# Nanobody swaps against a PhoU domain-containing protein

The target is a PhoU domain-containing protein from Nitrospirota.

Target sequence: MPAKTVKDIKKDIYLMLHKTQEMLDLTADAFMKSKPSKLDEAAEISKEIHRNEDDLTEALVKMAPGNSEARAMLTVPAHLEKIATSVERVIDQTRNRIREGMLFSDKAIRETDVLFKSGADIMKKAGDAIVTGSKASTDAVMVESDKMVRMAADFSTAHENRLVSGECSPKLSTTYLCILYAFEDLAWHSKETVRKMAAK

Starting nanobody, numbered sequentially along the chain: QVQLVESGGGMVQPGGSLRLSCAASGFNFSNSILSWVRRAPGKGPEWVSTIYGNGVATDYADSVKGRFTISRDNAKNTLYLQMNSLKPEDTALYYCAKVRGMKMTDYDYWGQGTQVTVSS

Computed backbone of the complex, before any changes:
Amino acid sequence: MPAKTVKDIKKDIYLMLHKTQEMLDLTADAFMKSKPSKLDEAAEISKEIHRNEDDLTEALVKMAPGNSEARAMLTVPAHLEKIATSVERVIDQTRNRIREGMLFSDKAIRETDVLFKSGADIMKKAGDAIVTGSKASTDAVMVESDKMVRMAADFSTAHENRLVSGECSPKLSTTYLCILYAFEDLAWHSKETVRKMAAK
Amino acid sequence: QVQLVESGGGMVQPGGSLRLSCAASGFNFSNSILSWVRRAPGKGPEWVSTIYGNGVATDYADSVKGRFTISRDNAKNTLYLQMNSLKPEDTALYYCAKVRGMKMTDYDYWGQGTQVTVSS
């Protein structure tokens, strides 16, 4: 491989985040429209992300001796992989929902749609933070990720209330909660990604 | 269906200016990474400039840096390239392209191109 620069690594990270945003958009479309083929497309993107994560880790290990900026980024590819794995969990739960014909309540559908849009926005803002290096962009990711964690907690509580009231079927609970937990993990690893990229 | 339509090319003398436009449709323009790529006679494609999806950051080939400015208008779904201080070496068919893959040179859609000719 030709030698990579830190600028090259940042471009690769940006593209991985951009492709993760695309995974989320495809998964959201499949969830809202019950179209399994969109999930297959999203899964193919996930494979590209995993291959690129391996390449990034190799490159950073090679650069880390004598390059403190590269050394600070050593764990970023693992965080990017965890983000992609979180989206894969949403893909899996969406596939289960479609296959089993699960009828989420209107409220659960709206809550899930909000999470998809918020997750895509976080990926976009994280990419901005990587490319610009600005504190404002980094702070935006931190704020939006904290909001997602709060939303996931609130939606979990709302789900519990709907179970108790009989508004929601217990058969759907594991699928719905797994989606909430996956978005929570996405938010956490997004914060770690931008935090590590901003460290010196 | 995705469409990218370039316009604004023409003949100009060295030192002149041109503004290229690319009208886009059929995809989420504001969320896309877009590039200008050029192909000189008898040569392969050469990357010219990229604008990231939010418009916050741009990047240029060394050969055009300081002379060319990439921009976008998301309300109009239009990509622009302002070309100043044009040189005969800038003579090429200019394409706008949508970035797809894990490399900035991995494009999934191209326009037909618009011809720029810089000659005395």

All structures, and all judgments of whether a swap strengthens, weakens or maintains binding, are computed rather than measured.

## N to S at position 54 and D to L at position 59

This double CDR2 mutant comes out behind the starting design, the initial reference, in the prediction. In the reference, binder N54 hydrogen-bonds to target D128, and binder D59 forms salt bridges with target K7 and K11. The mutant cannot be placed reliably on the target. Leucine cannot pair with lysines and serine has less reach than asparagine, so either swap could be responsible.

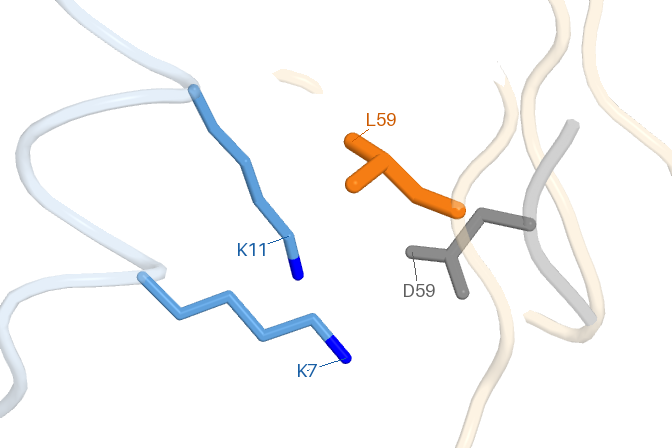
D to L at position 59 beside target K7 and K11, with the old side chain gray, the new one orange and target residues blue. Dashes in these pictures mark polar contacts in a single prediction; the text follows the consensus of the predictions, so the two can differ.

## I to S at position 33

The calculation disfavors serine at this CDR1 position. Binder I33 rests against target Y14 and H18, and without it no dependable binding pose emerges. A small polar side chain probably cannot cover those rings as isoleucine does.

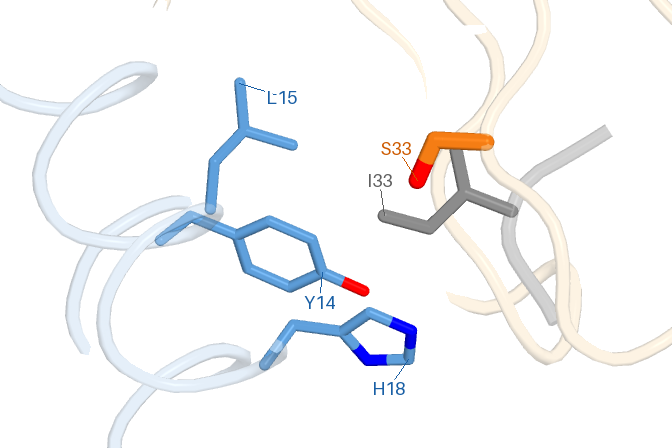
I to S at position 33, with target Y14, L15 and H18.

## R to S at position 100

This CDR3 swap is predicted to boost binding, and the mutant becomes the reference. Binder R100 makes a backbone hydrogen bond to target K19, whereas S100 has no consistent contact in this model. The contacts do not explain the gain, though removing a positive charge near a lysine may help.

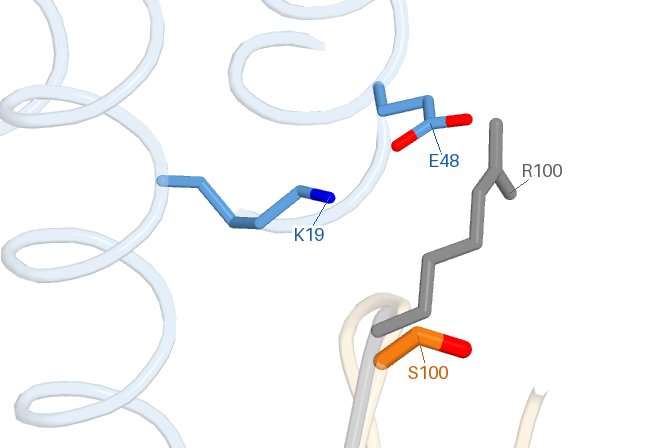
R to S at position 100, with target K19 and E48.

## G to A at position 53

Alanine in CDR2 comes out far ahead in the prediction and is carried forward. Both residues make the same backbone hydrogen bond to target Y14. Elsewhere, binder framework residue K65 no longer sits near the like charge of target K7. That relief may contribute, and alanine may also steady the loop by restricting a backbone that glycine leaves flexible.

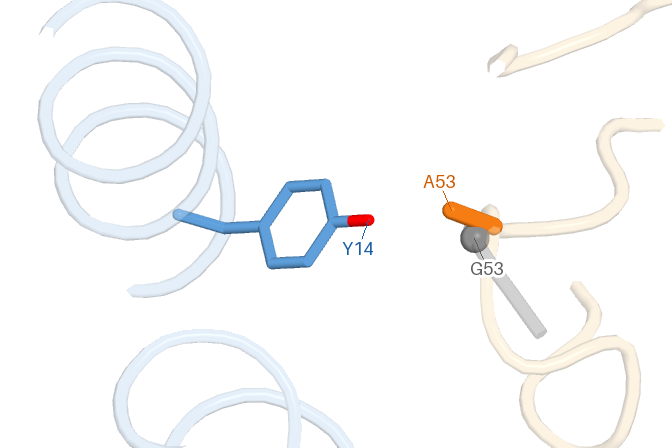
G to A at position 53, with target Y14.

## M to L at position 102

Predicted binding is about the same with leucine, so the reference keeps methionine. In CDR3, M102 lies against target M16, K19, E48, I49 and N52. Leucine trades I49 for target L15 and keeps the rest, suggesting that this helical patch accepts more than one hydrophobic shape.

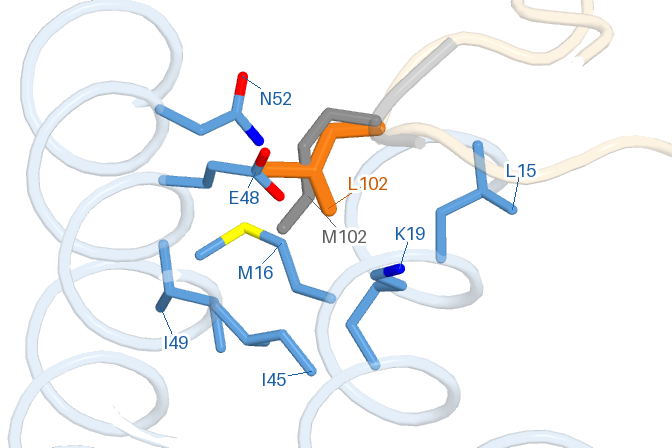
M to L at position 102, with target L15, M16, K19, E48, I49 and N52.

## N to S at position 31

Serine here is predicted to diminish binding. In CDR1, N31 makes a backbone hydrogen bond to target H18 and a further hydrogen bond to target Q21. Serine keeps only the backbone bond, probably because its hydroxyl cannot reach as far as the amide.

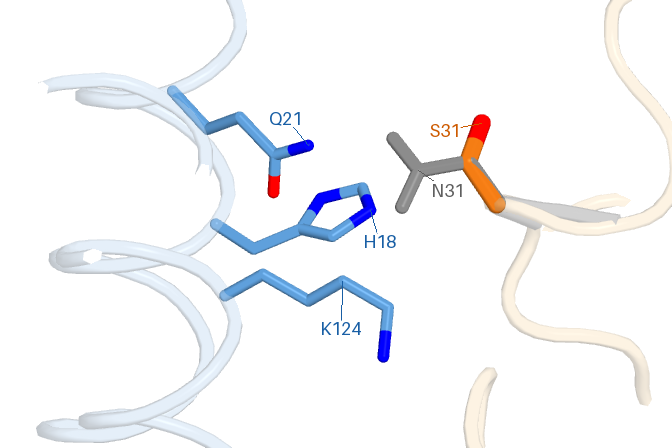
N to S at position 31, with target H18, Q21 and K124.

## D to M at position 59 and M to Q at position 104

The pair is strongly disfavored by the calculation. In the reference, binder D59 pairs with target K7 and K11, while M104 in CDR3 leans on target K11, Y14 and L15. The mutant's placement is uncertain. It both removes a complementary charge and puts a polar amide at a largely nonpolar contact, and the two effects cannot be separated.

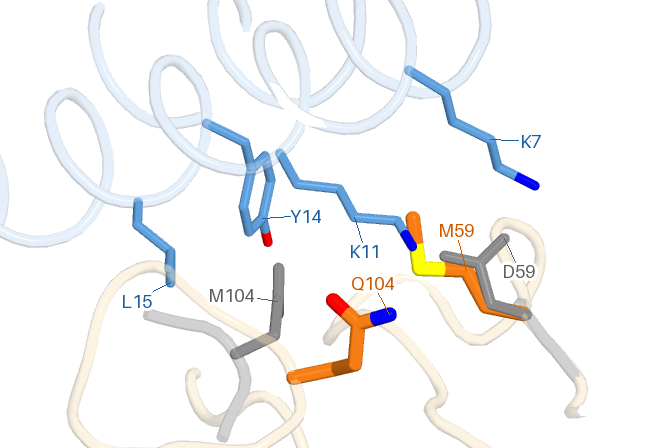
D to M at position 59 and M to Q at position 104, overlaid on the reference pose with target K7, K11, Y14 and L15.

## N to Y at position 31 and G to I at position 101

Predicted binding is much weaker for this mutant, which yields no trustworthy pose. Binder N31 had hydrogen-bonded to target H18 and Q21, and G101 in CDR3 had only grazed target L15 and K19. Losing the amide or crowding either site could explain the drop.

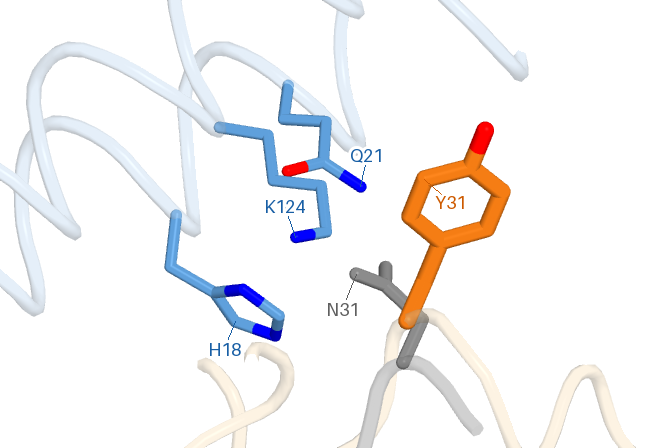
N to Y at position 31, with target H18, Q21 and K124.

## M to V at position 104

Valine comes out far behind in the prediction. Where methionine covers target K11, Y14 and L15, valine merely brushes L15. Binder N31 also loses its bond to target Q21, and binder Y52 loses target V131. The short, branched side chain seems to unsettle the wider interface, even though binder K103 moves clear of the like charge on target K4.

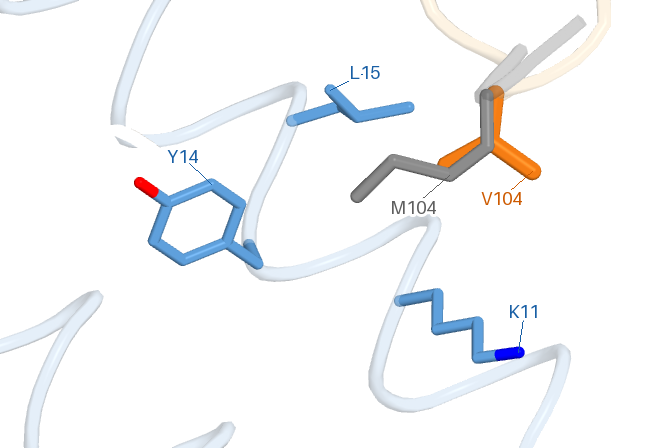
M to V at position 104, with target K11, Y14 and L15.

## M to L at position 104

The calculation disfavors leucine, and methionine stays. Leucine retains target K11 and L15 but misses Y14. Its penalty is smaller than valine's, consistent with a site that rewards a long, flexible hydrophobic side chain.

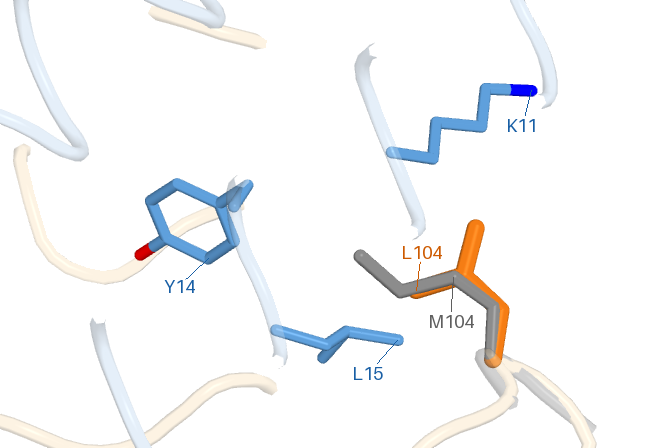
M to L at position 104, with target K11, Y14 and L15.

## Y to V at position 52 and A to V at position 53

Two valines in CDR2 are predicted to diminish binding. Binder position 52 keeps target Y14 but loses V131, while position 53 gives up its backbone bond to Y14 and only skims Y14 and H18. Binder N54 and M104 also lose packing against target D128 and Y14, respectively, and binder K65 approaches target K7. A new contact between binder V56 and target T132 apparently cannot compensate. Either swap may have shifted the loop.

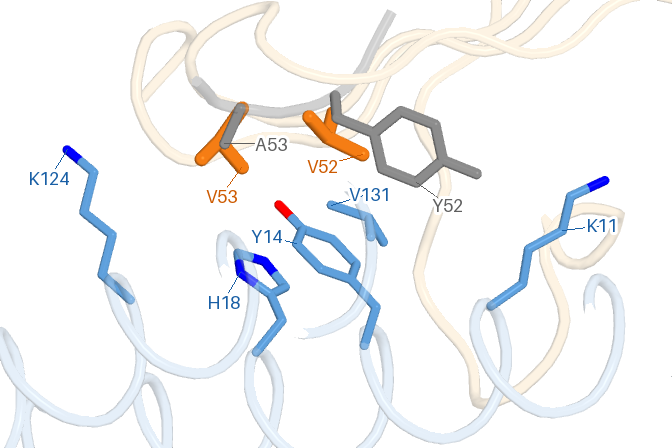
Y to V at position 52 and A to V at position 53, with target Y14, H18 and V131.

## N to E at position 54 and M to F at position 102

This mutant is favored by the calculation and becomes the reference. Binder position 54 exchanges its hydrogen bond to target D128 for packing and a salt bridge with target K124, and binder V56 now touches D128. Binder F102 meets the same target residues as methionine, perhaps filling the patch more fully. The gain comes despite binder K65 again lying near target K7, and neither swap can be credited alone.

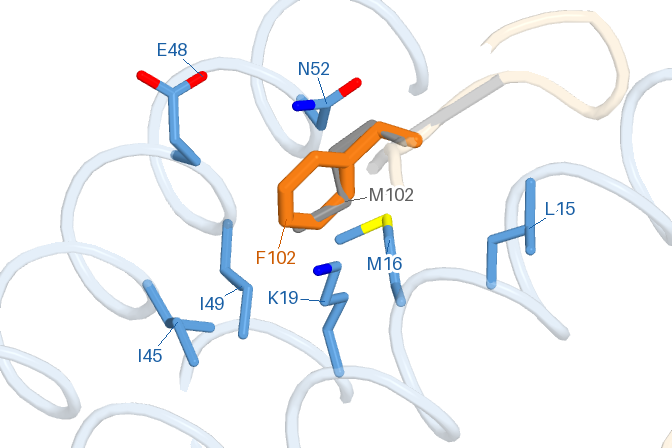
M to F at position 102, with target M16, K19, E48, I49 and N52.

## N to T at position 31 and G to W at position 101

Together these swaps fall far behind in the prediction, with no reliable pose. Threonine removes the binder amide near target Q21, while tryptophan adds a large ring where glycine lightly touched target L15 and K19. Either could be costly.

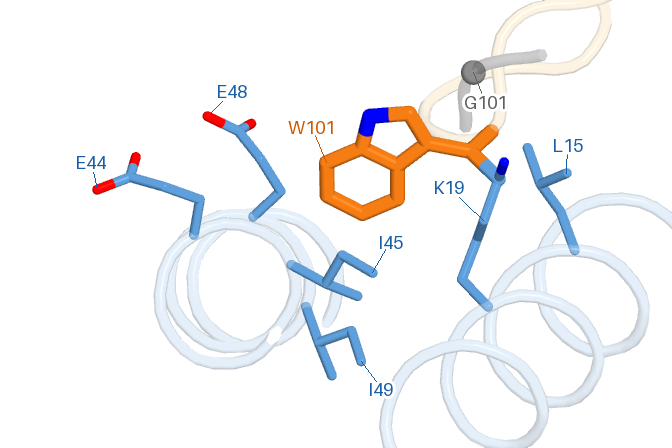
G to W at position 101, with target L15, K19, I45, E48 and I49.

## G to W at position 101

With tryptophan alone, predicted binding is much weaker. Binder W101 gains packing and a backbone hydrogen bond with target K19. However, binder S100 loses the backbone bond to K19 that it makes in the current reference, binder F102 loses target M16, and binder N31 loses target Q21. The ring probably displaces its neighbors, and could by itself account for the previous mutant's drop.

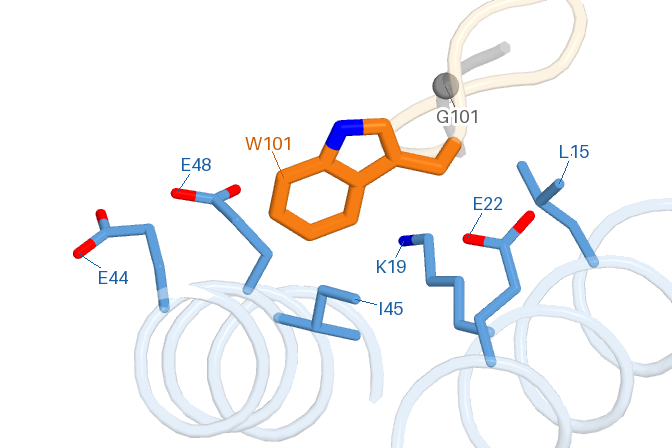
G to W at position 101, with target L15, K19, E22, I45 and E48.

## V to M at position 56 and D to G at position 59

This CDR2 pair is predicted to diminish binding sharply. Binder M56 touches target D128 as valine does, but G59 loses the salt bridges to target K7 and K11. Binder K65 moving away from K7 does not rescue the mutant. The missing carboxylate is the likelier cause, although it is never removed on its own.

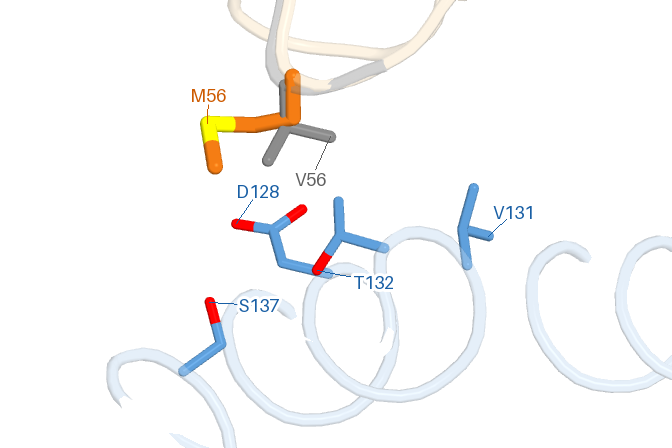
V to M at position 56, with target D128, V131 and T132.

## The resulting design and the target's preferences

The best design comes out far ahead of the start in the prediction, with a confidently modelled interface. It carries G to A at position 53, N to E at position 54, R to S at position 100 and M to F at position 102.

Final sequence: QVQLVESGGGMVQPGGSLRLSCAASGFNFSNSILSWVRRAPGKGPEWVSTIYAEGVATDYADSVKGRFTISRDNAKNTLYLQMNSLKPEDTALYYCAKVSGFKMTDYDYWGQGTQVTVSS

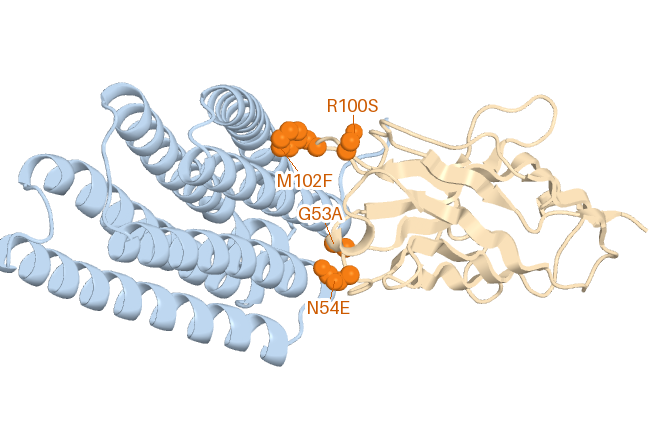
The final complex, with the target pale blue, the binder pale orange and side chains that differ from the start as orange spheres.

The predictions favor a binder that covers the target's helices with hydrophobic side chains. Binder I33, Y52 and M104 converge on target Y14, and methionine's reach is preferred at 104. Position 102 covers the patch around target M16 and I49, accepting methionine, leucine or, alongside E54, phenylalanine.

Around this core, the calculation favors matched polar partners: binder N31 for target Q21, and acidic residues facing lysines, with binder D59 at target K7 and K11 and binder E54 at target K124. The evidence for both acids comes from double mutants.

Small residues are favored elsewhere in the loops: alanine over glycine at 53, serine over arginine at 100, and glycine at 101. The predictions argue against bulk at 101, shorter side chains at 31, 33 or 104, and probably any loss of the negative charge at 59.